# Minibinder mutations against a Leisingera BLUF domain-containing protein

The target is a BLUF domain-containing protein from Leisingera.

Target sequence: MHRLVITAKLAAGTTHQQIARFISQNRQPMQKGGATGMMIRSGGTVHIILEGPEAVMQATADAAASSGIFTSAKAAQTMPIRCRVFDGICLAYAKPEQLGAGMSRDVAMLTGLDVPPQALAA

Starting binder sequence: GLVELVRRRLERARENPELPGFDVFEDILDSFGERIREIPDEDLERLIDVVREFAGSPSVKLLLRYLRELREERRRR

Predicted complex (target, then binder):
């Protein structure tokens, strides 16, 4: 089982509905393929954290690159993992400051995001 | 109270057929996050039970996990 982290910028003019459509289109293939993860949005930058079989995660990364809603997508190398961070969660959507302390810590470690002081205090 | 407000928001999100609740976690935390963090333990347990009823989507599952982490954090204190 592997993890892949994609860091991307939203294309100018990308709407909330376009992001929702991307998420909706990828949830079912991820569920069927046994992948989990989430999209974290920090302003115009998103981090897509994926966990599962490499082929399923790569298909999701390819969909992101070809979607037209991102201008700059950078995928880290896949890393073998023993445990999922997002078990049971198939492409949820959040801002980093909305996460609880445990999830916020995990996300910060995976993405390099500076966690807002409010989230660290929680 | 707060538990009923969250239930109504989850019901409304479920009734929107275009994109069923993809951003409901963000919406609930923006609307009620501070109040959720301050509720009594008894109300937190009721809130977890309500959210579990709607845990068909990833955003609601994330909310459920958020609430369980809050409960665990309180139990350590």
């Amino acid at each position: 089982m592997h993890r892949l982290v994609i860091t991307a910028k939203l294309a100018a003019g990308t709407t909330h509905q376009q992001i929702a459509r991307f998420i909706s289109q990828n949830r079912q293939p991820m569920q069927k393929g046994g992948a989990t993860g989430m999209m974290i949005r920090s302003g115009g930058t998103v981090h897509i954290i994926l966990e599962g079989p490499e082929a399923v995660m790569q298909a999701t990364a390819d969909a992101a690159a070809s979607s037209g809603i991102f201008t700059s997508a950078k995928a880290a190398q896949t890393m073998p993992i023993r445990c999922r961070v997002f078990d049971g969660i198939c492409l949820a959507y959040a801002k980093p400051e909305q996460l609880g302390a445990g999830m916020s810590r995990d996300v910060a470690m995976l993405t390099g995001l500076d966690v807002p002081p409010q989230a660290l205090a929680a | 109270g707060l538990v009923e407000l969250v239930r109504r928001r989850l019901e409304r999100a479920r009734e929107n057929p275009e994109l069923p609740g993809f951003d409901v976690f963000e919406d609930i935390l923006d609307s009620f996050g501070e109040r959720i963090r301050e509720i009594p333990d008894e109300d937190l347990e009721r809130l977890i039970d309500v959210v579990r009823e709607f845990a068909g989507s990833p955003s609601v599952k994330l909310l459920l996990r958020y609430l369980r982490e809050l409960r665990e954090e309180r139990r350590r204190r």

All structures and binding effects here are computed estimates that only experiments could confirm.

## Binder helix 2

Problem: Binder Glu26 lies against target Tyr93, Lys95 and Gln98, Leu29 touches target Gln98, and Gly56 has no steady contact. What does E26P/L29Q/G56R do?

Solution: Computed binding goes up, and this mutant becomes the parent sequence. Pro26 keeps a backbone hydrogen bond to target Gln98, Gln29 adds one to that residue's backbone, and Arg56 stays free. Binder Leu62 gains target Leu99, while binder Asp30 loses its salt bridge to target Lys95. The added hydrogen bond may help, though no mutation is isolated.

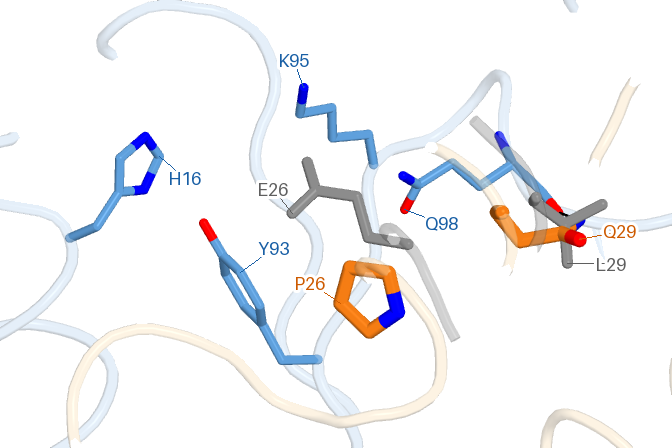
E26P/L29Q near target Tyr93, Lys95 and Gln98, with old side chains gray, new ones orange and target residues blue. Here and below, any dashes link polar atoms that lie close in one sampled model; the discussion ignores those that don't recur across predictions.

## Binder helix 4 and nearby positions

Problem: Binder Leu62 nestles among target Met38, Ile89, Ala92, Leu99 and Met103. Binder Arg65 hydrogen-bonds to the backbone of target Val85 and touches target Met103. How does L62F/R65W fare?

Solution: It is predicted to be strongly deleterious, with no reliable binding pose. Phenylalanine may crowd the hydrophobic patch, or tryptophan may fail to replace arginine's hydrogen bond.

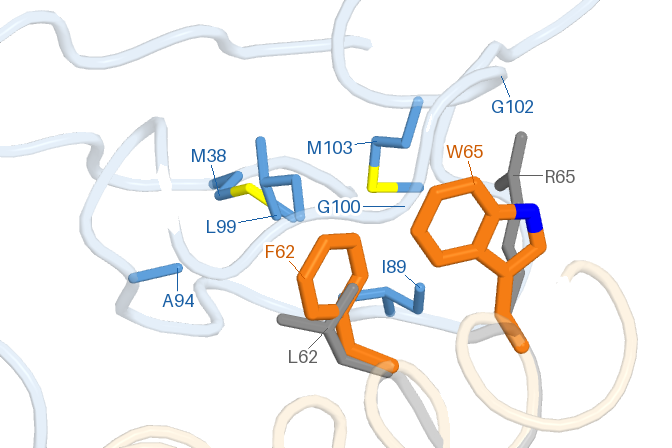
L62F/R65W laid onto the parent pose, near target Met38, Ile89, Leu99 and Met103.

Problem: Binder Arg37 grazes target Gln118, and Pro58 rests on target Arg27, Cys90 and Ala92. What follows from R37N/P58F?

Solution: The mutant underperforms in silico. Asn37 has no steady partner. Phe58 reaches target Gln31, Gly88 and Ile89 but loses Ala92, and binder Glu69 loses its hydrogen bond to the backbone of target Gly102. The larger ring may shift how helix 4 sits.

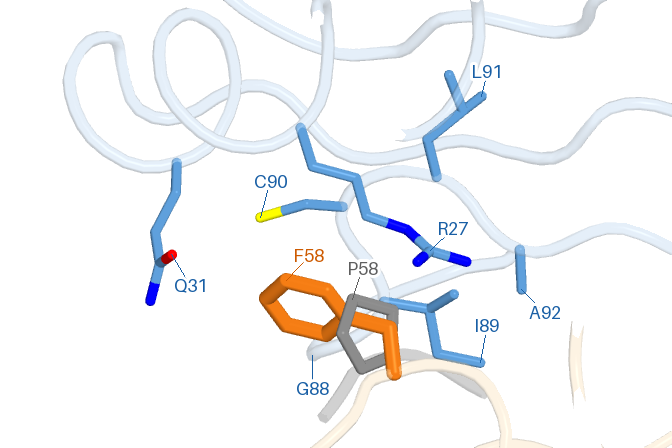
P58F among target Arg27, Gln31, Ile89, Cys90 and Ala92.

Problem: Binder Tyr66 covers target Leu99 and Gly100, while Glu73 just brushes target Ala101. What is the effect of Y66L/E73R?

Solution: Computed binding goes down sharply, leaving no trustworthy pose. Leucine may cover this loop less well than a flat ring, although the charge reversal could also contribute.

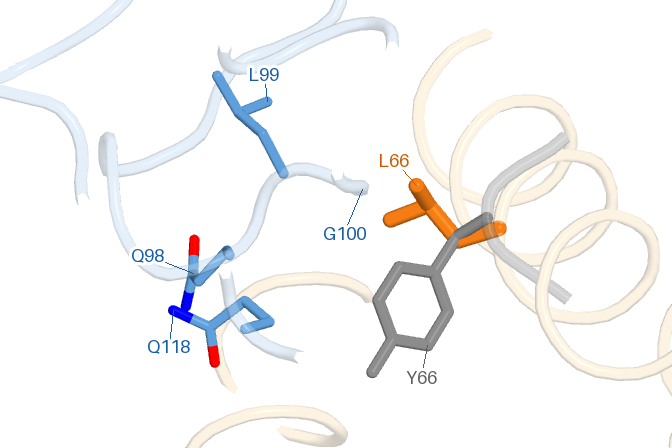
Y66L beside target Leu99 and Gly100.

Problem: Binder Lys61 skims target Gly88 and Ile89, and Glu69 hydrogen-bonds to the backbone of target Gly102 and Met103. What happens with K61R/E69Y?

Solution: The pair is predicted to diminish binding greatly, and the pose becomes uncertain. A carboxylate suits exposed backbone NH groups, and tyrosine may be a poor substitute.

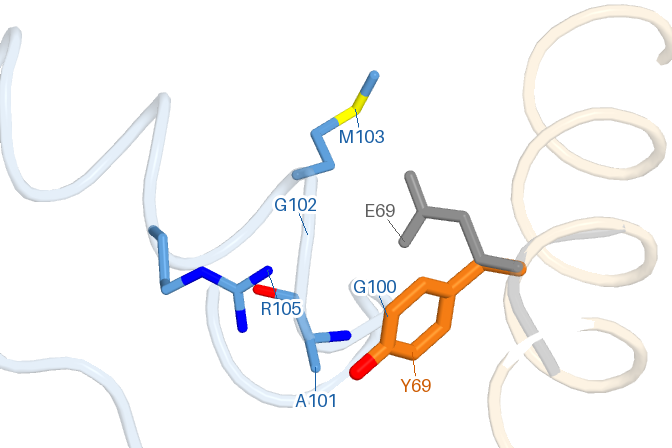
E69Y laid onto the parent pose, near target Gly102 and Met103.

## Binder helix 2 and the loop before it

Problem: Binder Gly21 has no steady contact here, while Gln29 touches target Gln98 and hydrogen-bonds to its backbone. How does G21K/Q29A compare?

Solution: This mutant is predicted to be deleterious. Lys21 finds no partner, and Ala29 touches target Gln98 without the hydrogen bond. Binder Pro26 also loses its bond to that residue, and binder Phe25 and Leu62 lose target Leu99. Gln29 may steady this region, though G21K could share the blame.

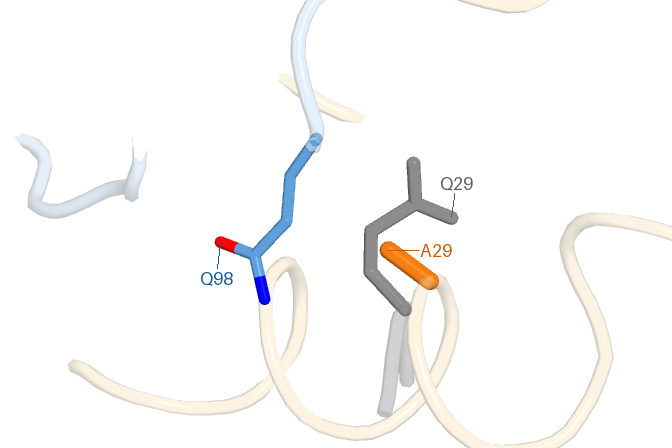
Q29A next to target Gln98.

Problem: Binder Asp23 contacted target His16 and Tyr93 in the starting design but has no steady partner in the parent sequence. What does D23G do?

Solution: It is predicted to boost binding and is carried forward. Gly23 has no steady partner either, so its contacts do not explain the gain. Glycine may let the loop settle more comfortably.

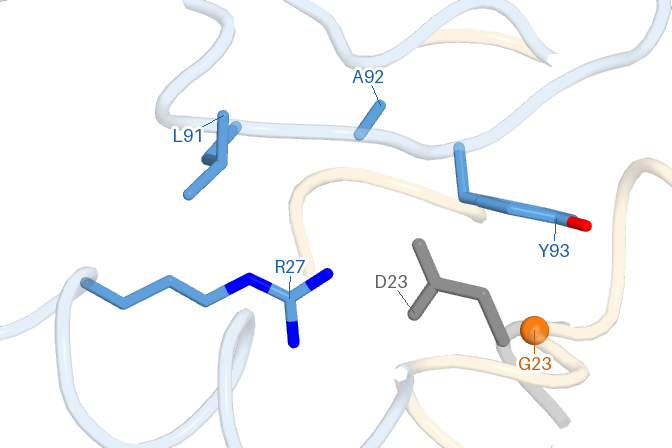
D23G with target Arg27, Leu91, Ala92 and Tyr93.

## The binder's two contact helices

Problem: Binder Phe25 lies on target Ala94, Gln98 and Leu99, Pro58 on target Arg27, Cys90 and Ala92, and Tyr66 on target Leu99 and Gly100. What comes of F25M/P58V/Y66L?

Solution: Computed binding goes down steeply, with no dependable pose. Removing two aromatic rings and a rigid proline may loosen the packing. Both Y66L mutants fare badly, but neither tests it alone.

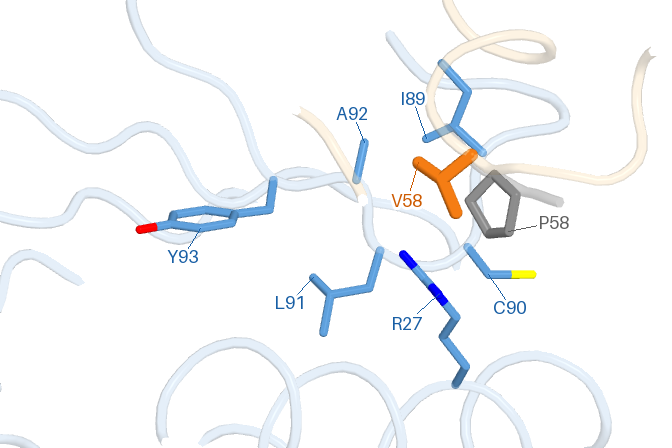
P58V near target Arg27, Cys90 and Ala92.

Problem: Binder Arg65 hydrogen-bonds to the backbone of target Val85 and leans on target Met103. What does R65E change?

Solution: The mutation is predicted to be highly deleterious, and no convincing pose remains. Glutamate cannot donate a hydrogen bond to a backbone carbonyl, and nearby target Asp87 may repel it.

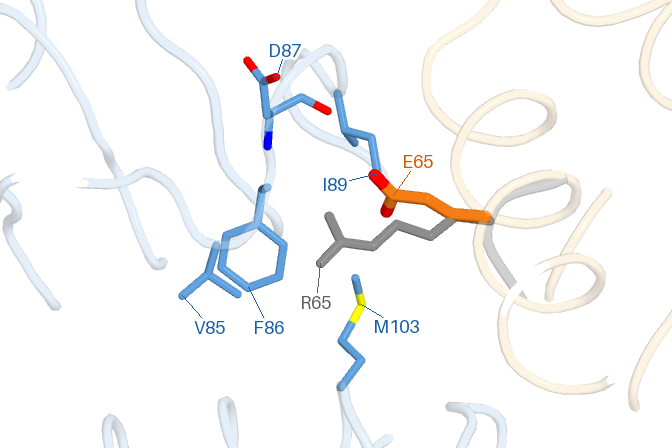
R65E laid onto the parent pose, near target Val85, Asp87 and Met103.

Problem: With binder Arg65 still contacting target Val85 and Met103, how does the small, uncharged replacement R65T fare?

Solution: It underperforms badly in silico, again without a reliable pose. Repulsion alone therefore cannot explain this position. The glutamate, threonine and tryptophan mutants together suggest a need for arginine's long, flexible, positively charged hydrogen-bond donor.

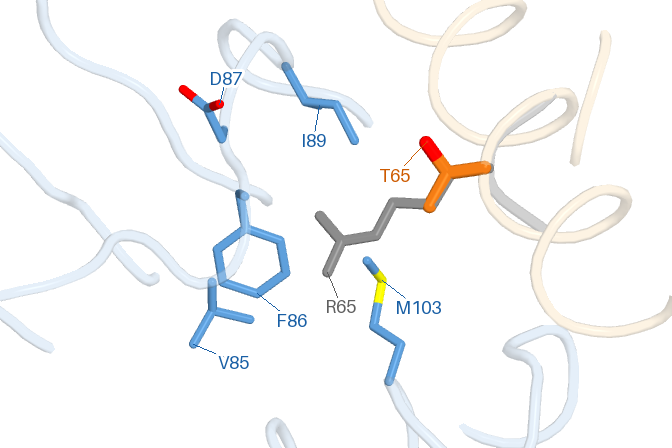
R65T laid onto the parent pose, near target Val85, Asp87 and Met103.

Problem: Binder Lys61 only grazes target Gly88 and Ile89. What does K61R do alone?

Solution: Computed binding goes down. Arg61 touches target Gly88 and hydrogen-bonds to its backbone, but binder Pro58 loses target Ala92, so the new bond may come at the cost of packing. The milder drop suggests that E69Y contributed to the result for K61R/E69Y.

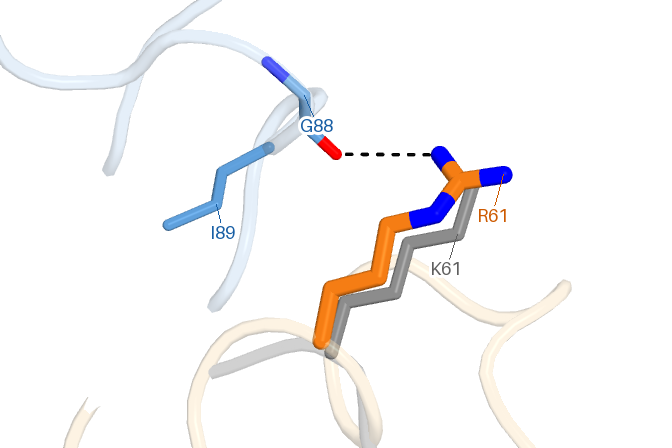
K61R beside target Gly88 and Ile89.

## Binder surface and interface edges

Problem: Binder Ser31 and Glu38, both in helix 2, have no steady target contact. What is the effect of S31E/E38R?

Solution: The pair is predicted to be beneficial and joins the parent sequence. Neither new residue holds a target contact, leaving the gain unexplained. Helix stability or charge distribution might be involved.

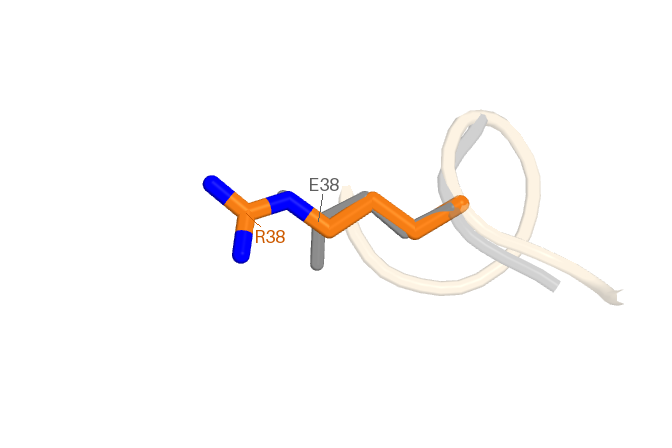
E38R, with no target residue close enough to draw.

Problem: Binder Pro26 touches target Tyr93 and bonds through its backbone to target Gln98. Lys61 brushes target Gly88 and Ile89, and Glu69 hydrogen-bonds to the backbone of target Met103. How does P26W/K61N/E69Y fare?

Solution: It is predicted to diminish binding severely, and no credible pose emerges. Tryptophan may be too bulky here, and E69Y again removes a carboxylate, but their effects cannot be separated from K61N.

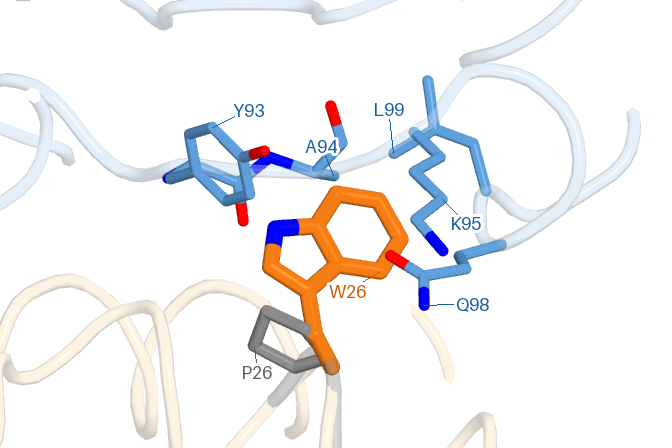
P26W laid onto the parent pose, near target Tyr93, Lys95 and Gln98.

Problem: Binder Gly21 now makes backbone hydrogen bonds with target Ala20, Ser24 and Arg27, while Arg37 has no steady partner. What follows from G21D/R37Q?

Solution: The mutant underperforms in silico. Asp21 trades those hydrogen bonds for a salt bridge with target Arg27, and Gln37 touches target Ala122. A side chain at position 21 may prevent the backbone's close approach.

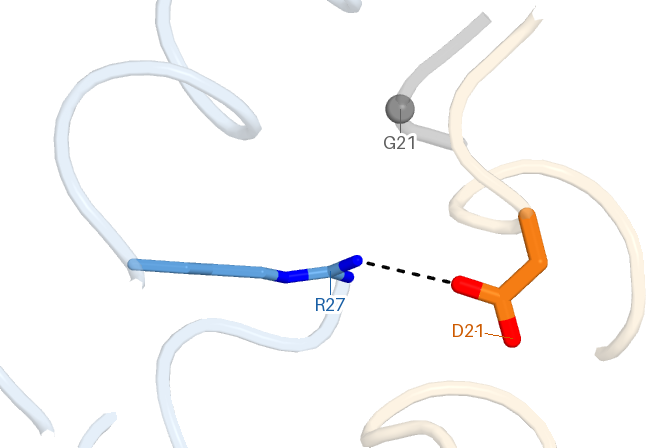
G21D near target Arg27, with the old binder laid onto the new pose.

Problem: Neither binder Gly1, at the N-terminus, nor Val51, in helix 3, steadily touches the target. What does G1M/V51A do?

Solution: It is predicted to be neutral, and the parent sequence stays. Both positions remain out of contact, which may explain the tolerance. Binder Leu19 picks up target Gln17 and Ala20 without evident benefit.

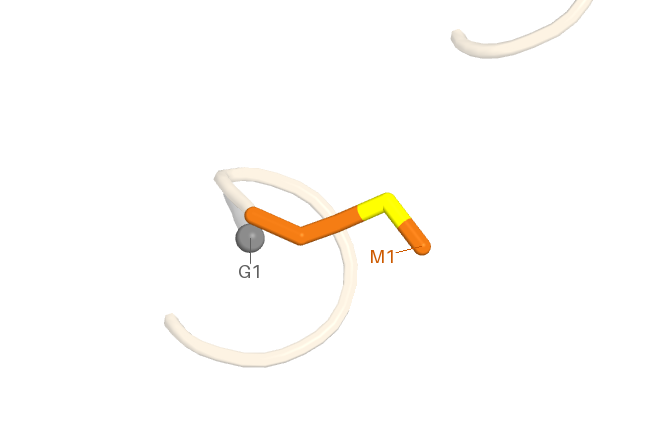
G1M, with no target residue close enough to draw.

Problem: Binder Gly21 bonds through its backbone to target Ala20, Ser24 and Arg27, and Val24 has no steady contact. How does G21D/V24I compare?

Solution: Computed binding goes down. Ile24 finds no partner, and Asp21 again exchanges the backbone bonds for a salt bridge with target Arg27. Two G21D mutants with the same pattern suggest a poor trade, though neither isolates it.

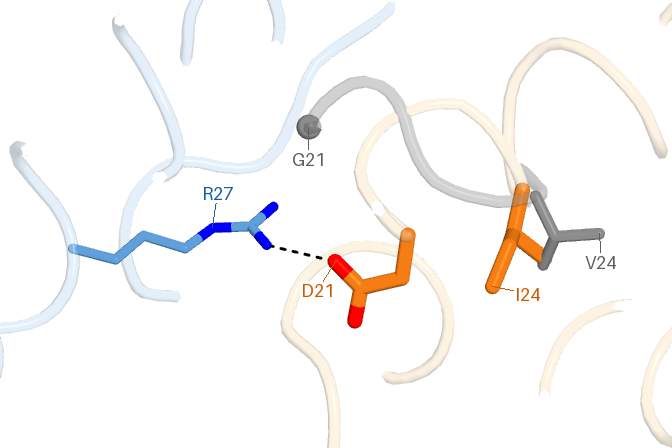
G21D/V24I near target Arg27, with the old binder laid onto the new pose.

## What the target wants from a binder

The best design carries D23G/E26P/L29Q/S31E/E38R/G56R. It far outperforms the start in silico and has a confidently modelled interface.

Final binder sequence: GLVELVRRRLERARENPELPGFGVFPDIQDEFGERIRRIPDEDLERLIDVVREFARSPSVKLLLRYLRELREERRRR

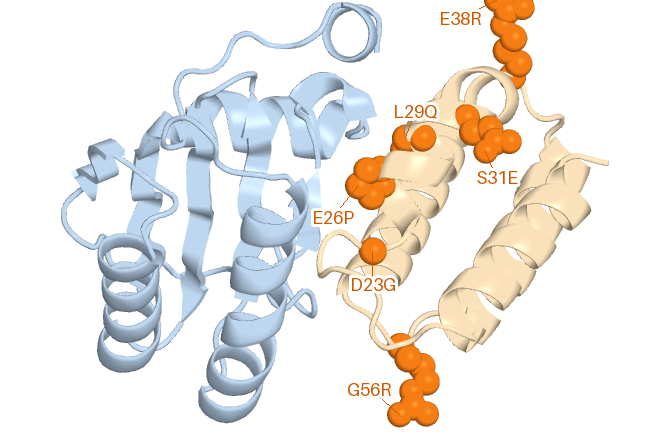
The final complex, with the target pale blue, the binder pale orange and side chains that differ from the start as orange spheres.

On binder helix 4, the predictions most clearly favor Arg65, reaching the backbone of target Val85. They also support, through combined mutants, compact Pro58 against target Cys90 and Ala92, aliphatic Leu62 in the hydrophobic patch, aromatic Tyr66 over target Leu99 and Gly100, and acidic Glu69 at the backbone of target Met103.

In the binder's loop and helix 2, they favor glycine at 21, close to target Ala20, Ser24 and Arg27, and at 23. Binder Phe22, never mutated, packs against target His16, Ile19, Ala20, Ile23 and Tyr93. Target Gln98 is surrounded by binder Phe25 and by hydrogen bonds from Pro26, Gln29 and Asp30.

The predictions argue against replacing binder Arg65 and, less firmly, against bulky rings at 26, 58, 62 or 69, leucine at 66 and a charged side chain at 21. A new hydrogen bond or salt bridge, as with K61R or G21D, need not improve predicted binding when existing contacts are lost.